Mutating a minibinder against a bacterial NadR/Ttd14 AAA domain-containing protein

The starting design is a 66-residue minibinder that lays three helices and a connecting loop against its target, a bacterial NadR/Ttd14 AAA domain-containing protein.

Target sequence: MNRSVLISGCSGGGKSTLLLELAARGHAVVEEPGRRIVSQELEGGGAALPWIDMVAFARRAIAMAMADYIAANEQASWTFFDRGLIDAAAVLQYLTGEPVLEKSTAGNLYHHIVFLTPPWPEIYTTDPERRHGFDEAATEYDRLAAIYPALGYEVVILPKITAADRADFILARLSQGVK

Starting design: HLTPAALNVRHIRFMLYYMFEPGDTGFGPRELRRIKRLIIRQLRRLARDPGVDPAEVRRLIRYVRQ

This is the structural model for those sequences.
């Protein structure tokens, strides 16, 4: 049974509090690559920063996501990924138009269920500038949500409930599929 | 199509609007302030290109400063 589980979704949809809850329950959680790449590039004087060269940043994110997957893949227990290789590859494909997802064989890497946090305007912000960012985030979420089924994953949209109840929902759903 | 500078502004906009996690960027306050300064510096540099819309740069800088 593949126990590497993707949790992805819309920016601002409550993913970070959910991942903190899963970690607090003792489950392994793998941080998304972006923060680590920015820190590494700033320390090393590199130019693969998303505000300098977003294509280079996305390529680094793919490499790091693959390394994270390999490091976790031998686990007998659930490992929850705060986004992953598919998310990074989708960004690169969007930026370049290259067939990154087609070449990646990503359809067989993770557990067959992907959990998505949907757009959640009630917890986003009412600031007009931030609201415009929400509309962009929701549009990109729609693009991402179409990618997972196209790769053969079953998408489960998380209900708009507390992080603790979301964690219960995920773990119950995963235990239903255990063979 | 877009000049390289205008494309970079478009990518910064995508980063800020799509990849931004309100309330949890994963950076500490000191590191986040440094990153914001670097983003604003880049936006101002890109605004020197005549293909870049200065109104868009001003909107993005306001967004970053929040």
């Amino acid at each position: 049974m593949n126990r590497s589980v993707l949790i992805s979704g819309c920016s601002g949809g409550g993913k970070s509090t959910l991942l903190l809850e899963l970690a607090a329950r003792g489950h392994a959680v793998v941080e998304e690559p972006g923060r680590r790449i920015v820190s590494q590039e700033l320390e090393g004087g590199g130019a693969a920063l998303p505000w300098i060269d977003m294509v280079a940043f996305a390529r680094r994110a793919i490499a790091m996501a693959m390394a994270d997957y390999i490091a976790a893949n031998e686990q007998a227990s659930w490992t929850f990924f705060d986004r992953g290789l598919i998310d990074a590859a989708a960004v690169l494909q969007y930026l370049t138009g290259e067939p990154v997802l087609e070449k990646s064989t990503a359809g067989n890497l993770y557990h067959h269920i992907v959990f998505l946090t949907p757009p959640w305007p009630e917890i986003y912000t009412t600031d007009p500038e931030r609201r415009h960012g929400f509309d962009e985030a929701a549009t990109e979420y729609d693009r991402l949500a179409a990618i997972y089924p196209a790769l053969g994953y079953e998408v489960v949209i998380l209900p708009k409930i507390t992080a603790a109840d979301r964690a219960d929902f995920i773990l119950a759903r995963l235990s239903q599929g255990v063979k | 199509h877009l000049t390289p500078a205008a494309l970079n502004v478009r990518h910064i906009r995508f980063m800020l609007y799509y990849m931004f996690e309100p309330g949890d960027t994963g950076f500490g306050p000191r590191e986040l302030r440094r990153i914001k300064r670097l983003i604003i510096r880049q936006l101002r540099r890109l605004a020197r290109d005549p293909g870049v819309d200065p109104a868009e740069v001003r909107r993005l800088i306001r967004y970053v400063r929040q």

The binder's first helix covers a hydrophobic surface that includes target Met54, Phe57 and Val91, and the following loop reaches target Ser11, Gly12, Lys15 and Ser16. The second helix gathers around target Trp51, while the third meets target Glu129 and Arg130. Every structure and binding effect here is a computational prediction, with nothing measured by experiment.

1. What happens if we mutate binder Arg13 to Tyr, Met19 to Trp and Gln42 to Met? Arg13 forms a salt bridge with target Glu136, Met19 touches target Phe57, and Gln42 rests on target Trp51 and Ile52. The variant ranks far lower than the start. It has no reliable pose, so contacts cannot explain the drop.

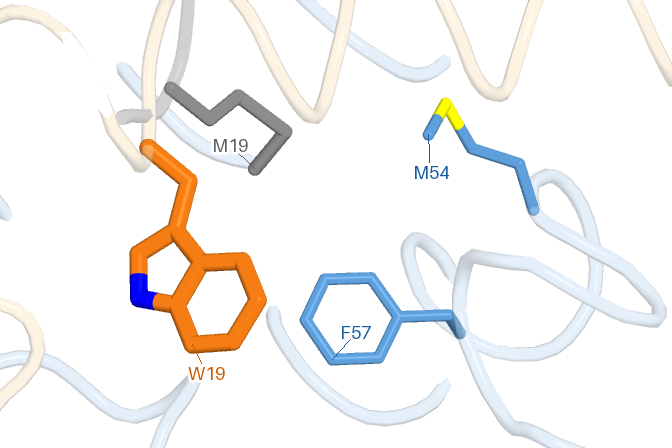
Met19 to Trp, overlaid on the earlier pose, with the old side chain gray, the new one orange, and target Met54 and Phe57 blue. Here and below, any dashes link polar atoms that lie close in one sampled model; the discussion ignores those that don't recur across predictions.

2. How about Tyr17 to Ala, Gly26 to Glu and Gln42 to Arg? Tyr17 lies against target His132, Gly133 and Glu136, Gly26 grazes target Arg35, and Gln42 meets target Trp51 and Ile52. The calculation strongly disfavors this set. No clear placement emerges; losing a ring or a flexible loop glycine might contribute.

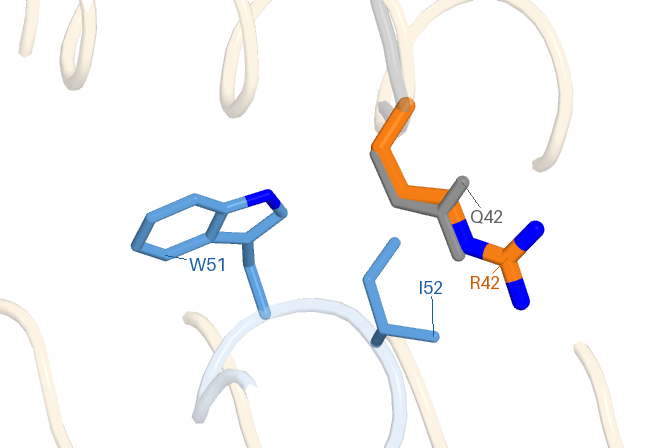
Gln42 to Arg, overlaid on the earlier pose beside target Trp51 and Ile52.

3. What follows from Phe14 to His, Tyr17 to Ser and Gln66 to Asp? Phe14 sits among target Met54, Val91, Tyr94 and Glu140, Tyr17 touches target His132, Gly133 and Glu136, and Gln66 hydrogen-bonds to target Asp127 and Arg130. The ranking hardly moves, and the start remains the running best. The binder docks differently, however: His14 bonds to the backbone of target Pro99 and Val100, Ser17 brushes target Arg59, and Asp66 has no lasting partner. The tie therefore says little about what the original pose tolerates.

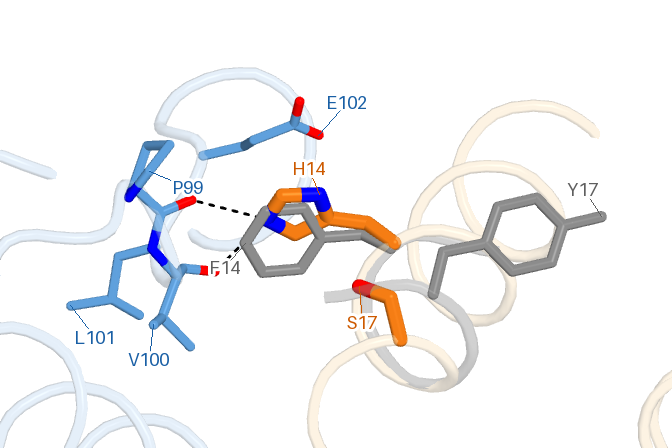
Phe14 to His and Tyr17 to Ser, with the old binder overlaid on the new pose, near target Pro99, Val100, Leu101 and Glu102.

4. Where do Met19 to Tyr, Asp24 to Thr and Phe27 to Glu take us? Met19 contacts target Phe57, Asp24 hydrogen-bonds to target Ser16, and Phe27 leans on target Arg35 and Val38. This design comes out far behind in the prediction. Its pose is uncertain, and although losing the loop's aromatic packing could matter, no mutation is isolated.

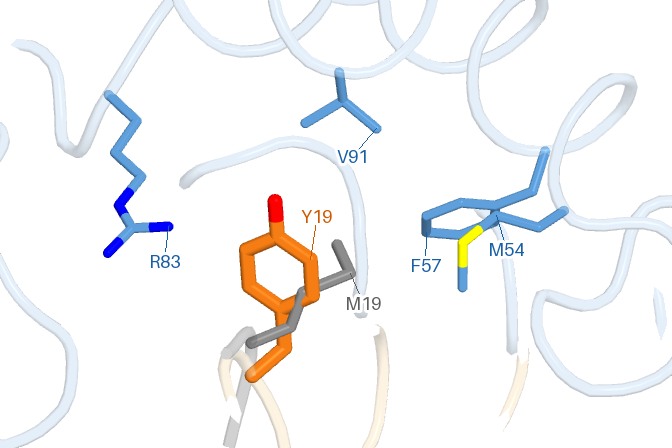
Met19 to Tyr, overlaid on the earlier pose among target Met54, Phe57, Arg83 and Val91.

5. What would you expect from His11 to Gln, Ile12 to Leu and Glu21 to Gly? His11 touches target Met54 and Leu95, Ile12 meets target Trp51, and Glu21 pairs with target Lys15 and bonds to the backbone of target Gly12. The result is far inferior by the score. Without a dependable pose, we can only suspect the missing histidine ring or a looser loop.

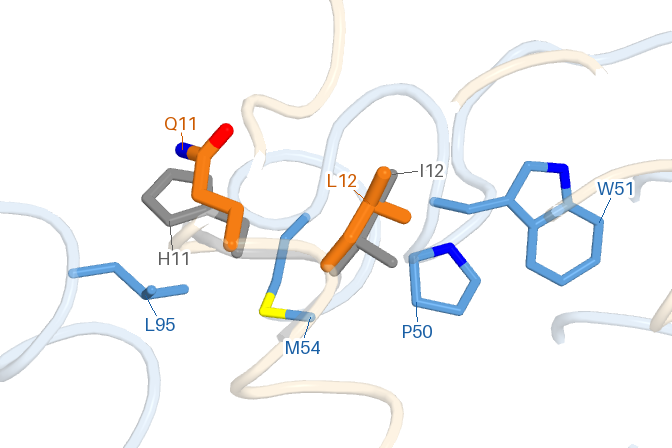
His11 to Gln and Ile12 to Leu, overlaid on the earlier pose with target Pro50, Trp51, Met54 and Leu95.

6. And Ile12 to Val, Arg13 to Lys and Phe14 to Ile? The old residues meet, respectively, target Trp51, target Glu136 and the target patch around Val91 and Tyr94. The prediction is about level, so the start stays. Val12 keeps the tryptophan contact and Lys13 the salt bridge, while Ile14 reaches only target Tyr94. Similar chemistry at each position probably preserves enough of the interface.

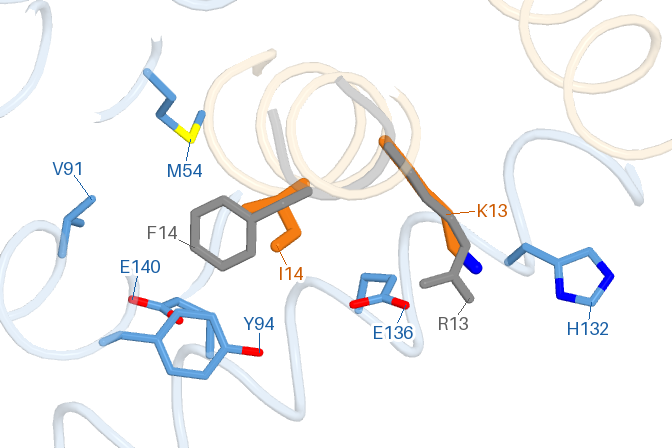
Phe14 to Ile and Arg13 to Lys, with target Met54, Val91, Tyr94, His132, Glu136 and Glu140.

7. How does the design respond to Met15 to Glu, Asp24 to Ala and Gln42 to Asn? Met15 nestles against target Pro50, Trp51 and Met54, Asp24 bonds to target Ser16, and Gln42 touches target Trp51 and Ile52. These mutations are predicted to destabilize the complex greatly. No trustworthy pose results, but placing a carboxylate among nonpolar neighbors is a plausible cost.

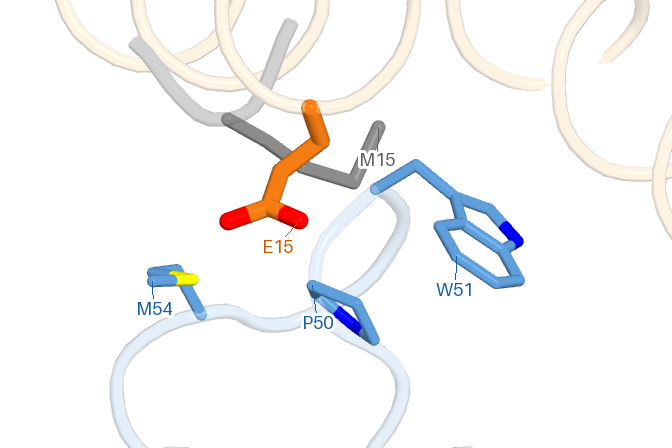
Met15 to Glu, beside target Pro50, Trp51 and Met54.

8. What of Leu2 to Met, Asn8 to Gln and Glu21 to His? Leu2 has no regular partner, Asn8 skims target Trp51 and Ile52, and Glu21 engages target Gly12 and Lys15. The variant ranks much lower. It cannot be placed with confidence, leaving the cause open.

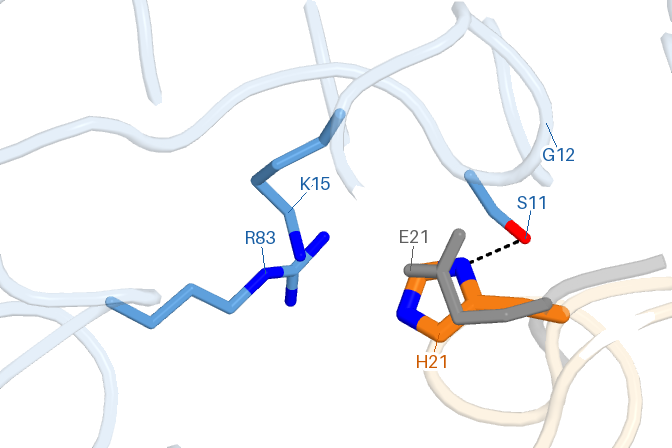
Glu21 to His, with target Ser11, Gly12, Lys15 and Arg83.

9. What comes of Ile12 to Leu, Met15 to Tyr and Glu21 to Thr? Ile12 touches target Trp51, Met15 meets target Pro50, Trp51 and Met54, and Glu21 holds target Gly12 and Lys15. This design comes out far ahead in the prediction and becomes the running best, carrying all three forward. Leu12 stays on target Trp51, Tyr15 spans target Pro50, Met54 and Phe57, and Thr21 hydrogen-bonds to target Ser11 in place of the old contacts. Binder Tyr18 also gains a backbone hydrogen bond to target Arg83. The new ring may fill the hydrophobic surface better, and threonine may suit the target loop, but the credit cannot be divided.

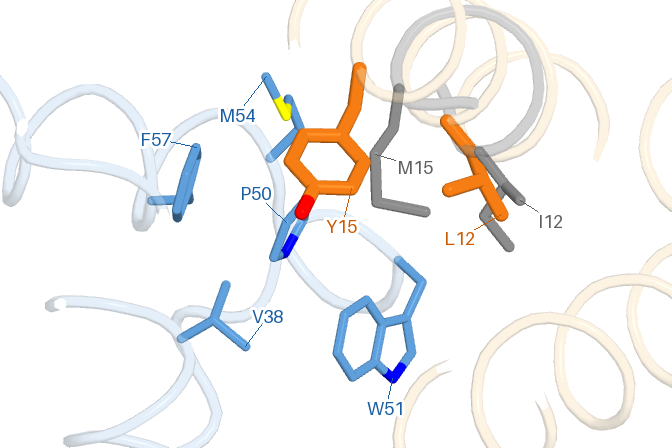
Met15 to Tyr and Ile12 to Leu, with target Val38, Pro50, Trp51, Met54 and Phe57.

10. What if we now add Asp24 to Lys, Arg34 to Tyr and Gln66 to Ser? Asp24 bonds to target Ser16, Arg34 lies on target Leu42, and Gln66 now touches target Arg130 and bonds to the backbone of target His132. By the score, this is far inferior to the running best. Lys24 touches target Ser16 without bonding, Tyr34 keeps target Leu42, and Ser66 bonds to target Arg130. The lost hydrogen bonds or the loop's charge reversal may be responsible.

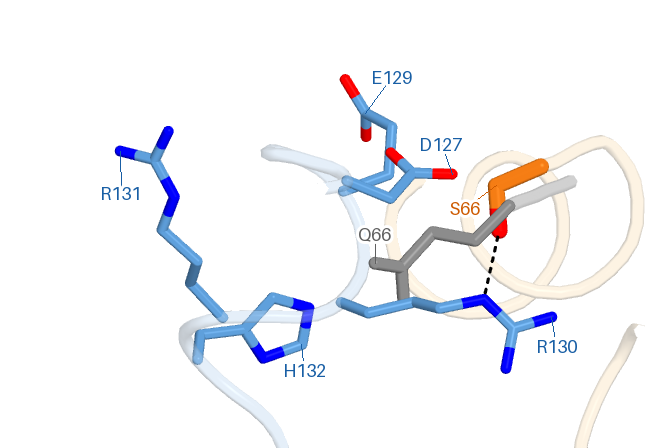
Gln66 to Ser, near target Asp127, Glu129, Arg130, Arg131 and His132.

11. How do Asn8 to Gln, Met19 to Tyr and Glu31 to Lys fare? Asn8 grazes target Trp51 and Ile52, Met19 meets target Phe57, and Glu31 hydrogen-bonds to target Ser39. The calculation shows no real preference, and the running best stands. Gln8 bonds to the backbone of target Ile52, Tyr19 reaches target Glu32, Arg83 and Val91, and Lys31 retains the serine bond. The new contacts may merely balance what is given up.

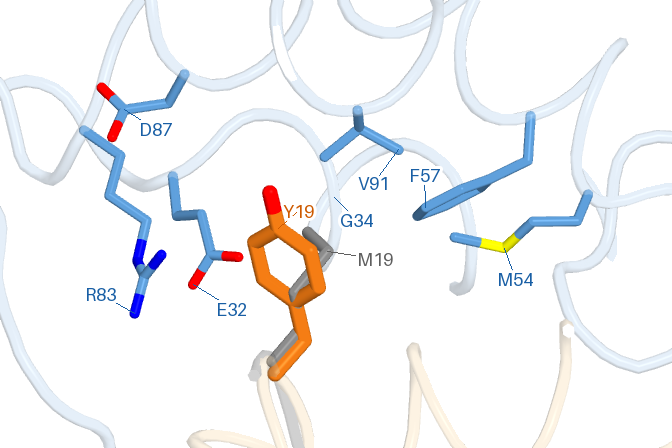
Met19 to Tyr, among target Glu32, Gly34, Met54, Phe57, Arg83, Asp87 and Val91.

12. What about Arg10 to Val, Arg34 to His and Arg65 to Tyr? Arg10 brushes target Tyr94, Arg34 rests on target Leu42, and Arg65 has no persistent contact. The variant ranks lower. Val10 and Tyr65 find no steady partners, His34 scarcely reaches target Leu42, and binder Tyr18 loses its backbone bond to target Arg83. Thinner contacts or reduced positive charge could explain the decline.

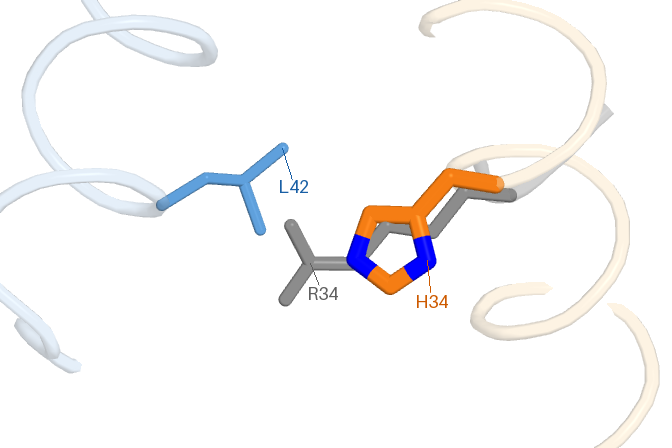
Arg34 to His, beside target Leu42.

13. Where would you place Phe14 to Ile, Tyr17 to Gln and Gln66 to Trp? Phe14 contacts target Met54, Val91, Tyr94, Glu140 and Leu144, Tyr17 covers target Gly133 and Glu136, and Gln66 meets target Arg130 and His132. The set is heavily disfavored by the calculation, and no convincing pose appears. Since Ile14 is tolerated in trial 6, suspicion leans toward its companions, though the background differs.

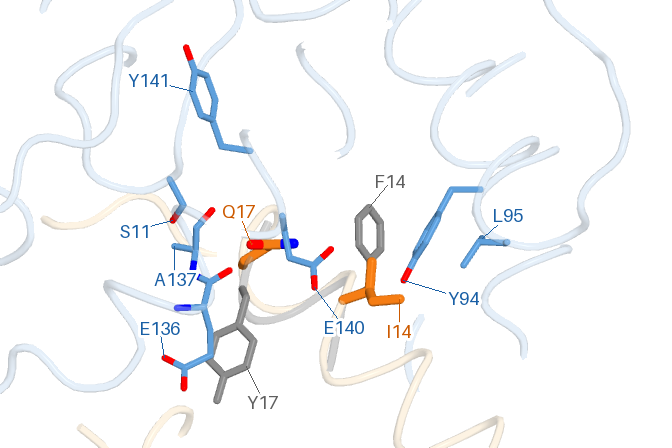
Phe14 to Ile and Tyr17 to Gln, overlaid on the earlier pose with target Ser11, Tyr94, Leu95, Glu136, Ala137, Glu140 and Tyr141.

14. What do Leu7 to Arg, Met19 to Tyr and Glu31 to Lys produce? Leu7 has no stable target contact, Met19 touches target Phe57, and Glu31 bonds to target Ser39. Together they are predicted to stabilize the complex, and all three enter the running best. Tyr19 lies against target Glu32, Met54 and Phe57, Lys31 keeps its bond, and binder Tyr18 gains hydrogen bonds to target Arg83 and Asp87. This seating of the tyrosines may supply the gain. Yet trial 11 differs only at binder positions 7 and 8, and Arg7 has no steady partner, so the contacts do not explain why the seating changes.

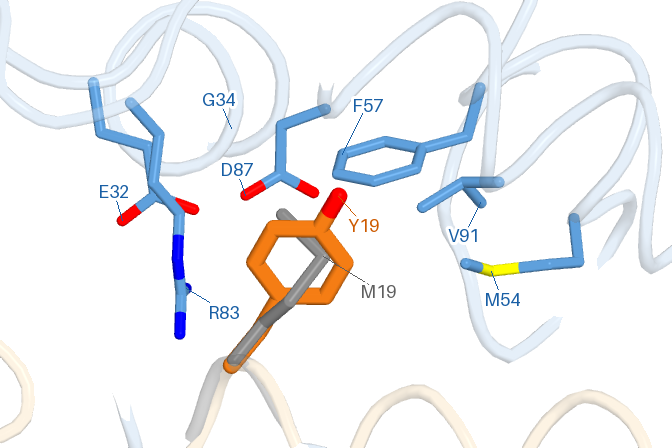
Met19 to Tyr, with target Glu32, Gly34, Met54, Phe57, Arg83, Asp87 and Val91.

15. What happens with Tyr18 to Leu, Tyr19 to Asn and Ile39 to Leu? Tyr18 bonds to target Arg83 and Asp87 and touches target Glu140 and Leu144, Tyr19 meets target Glu32, Met54 and Phe57, and Ile39 contacts target Trp51. The prediction puts this variant far behind. The pose shifts: Leu18 moves to target Ser11, Glu136 and Ala137, Asn19 just grazes target Ser11, and Leu39 touches target Leu42 and Trp51. Binder His11 and Phe14 both leave target Met54, suggesting that the tyrosines help anchor the helix.

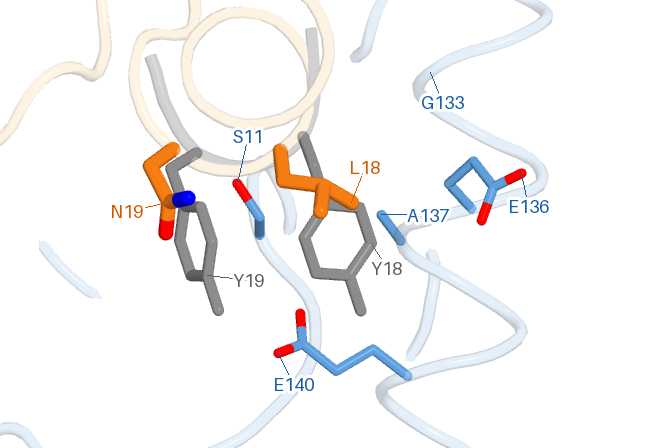
Tyr18 to Leu and Tyr19 to Asn, with the old binder overlaid on the new pose, near target Ser11, Gly133, Glu136, Ala137 and Glu140.

16. How would you judge His11 to Asn, Ile35 to Leu and Ile39 to Leu? His11 touches target Met54 and Leu95, Ile35 sits among target Val38, Leu42 and Trp51, and Ile39 shares that tryptophan. The design ranks far lower. Asn11 and Leu39 keep the same partners, Leu35 loses target Leu42, and binder Lys31 gains a salt bridge to target Glu43. Such modest changes hardly explain the drop; side-chain shape may matter even where partners persist.

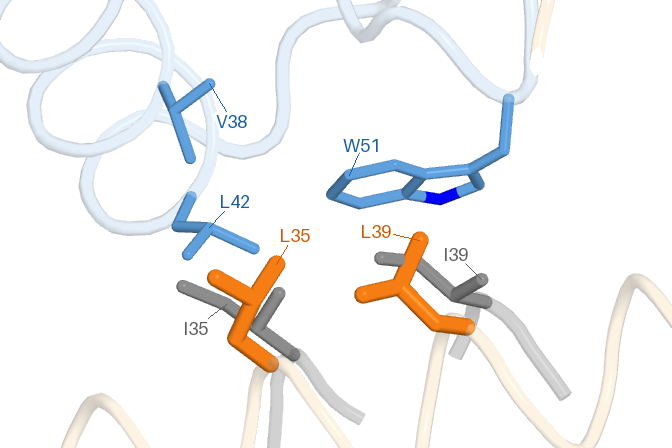
Ile35 to Leu and Ile39 to Leu, against target Val38, Leu42 and Trp51.

The overall best comes from trial 14 and ranks far higher than the start, with a confidently predicted interface. It carries Leu7 to Arg, Ile12 to Leu, Met15 to Tyr, Met19 to Tyr, Glu21 to Thr and Glu31 to Lys.

Final design: HLTPAARNVRHLRFYLYYYFTPGDTGFGPRKLRRIKRLIIRQLRRLARDPGVDPAEVRRLIRYVRQ

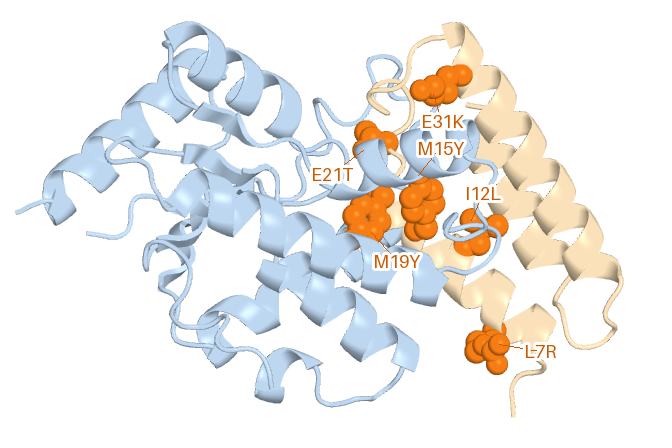
The whole final complex, with the target pale blue, the binder pale orange, and side chains that differ from the start as orange spheres.

What, then, does this target want? The predictions favor an aromatic face on the binder's first helix, with Phe14, Tyr15 and Tyr19 over the surface around target Met54, and Tyr18 bonding to target Arg83 and Asp87. They favor aliphatic side chains around target Trp51, supplied by binder Leu12, Ile35, Leu38 and Ile39, with binder Gln42 bonding to that tryptophan's backbone. In the binder's loop, short polar Thr21 and Asp24 suit target Ser11 and Ser16.

Because the mutations always come in groups, the warnings are inferences. The predictions favor avoiding a negative charge at binder position 15, smaller replacements for the tyrosines at 18 and 19, substitutions at 24 and 42, and the removal of several arginines together. Even mild-looking swaps at binder positions 11, 35 and 39 are strongly disfavored in combination.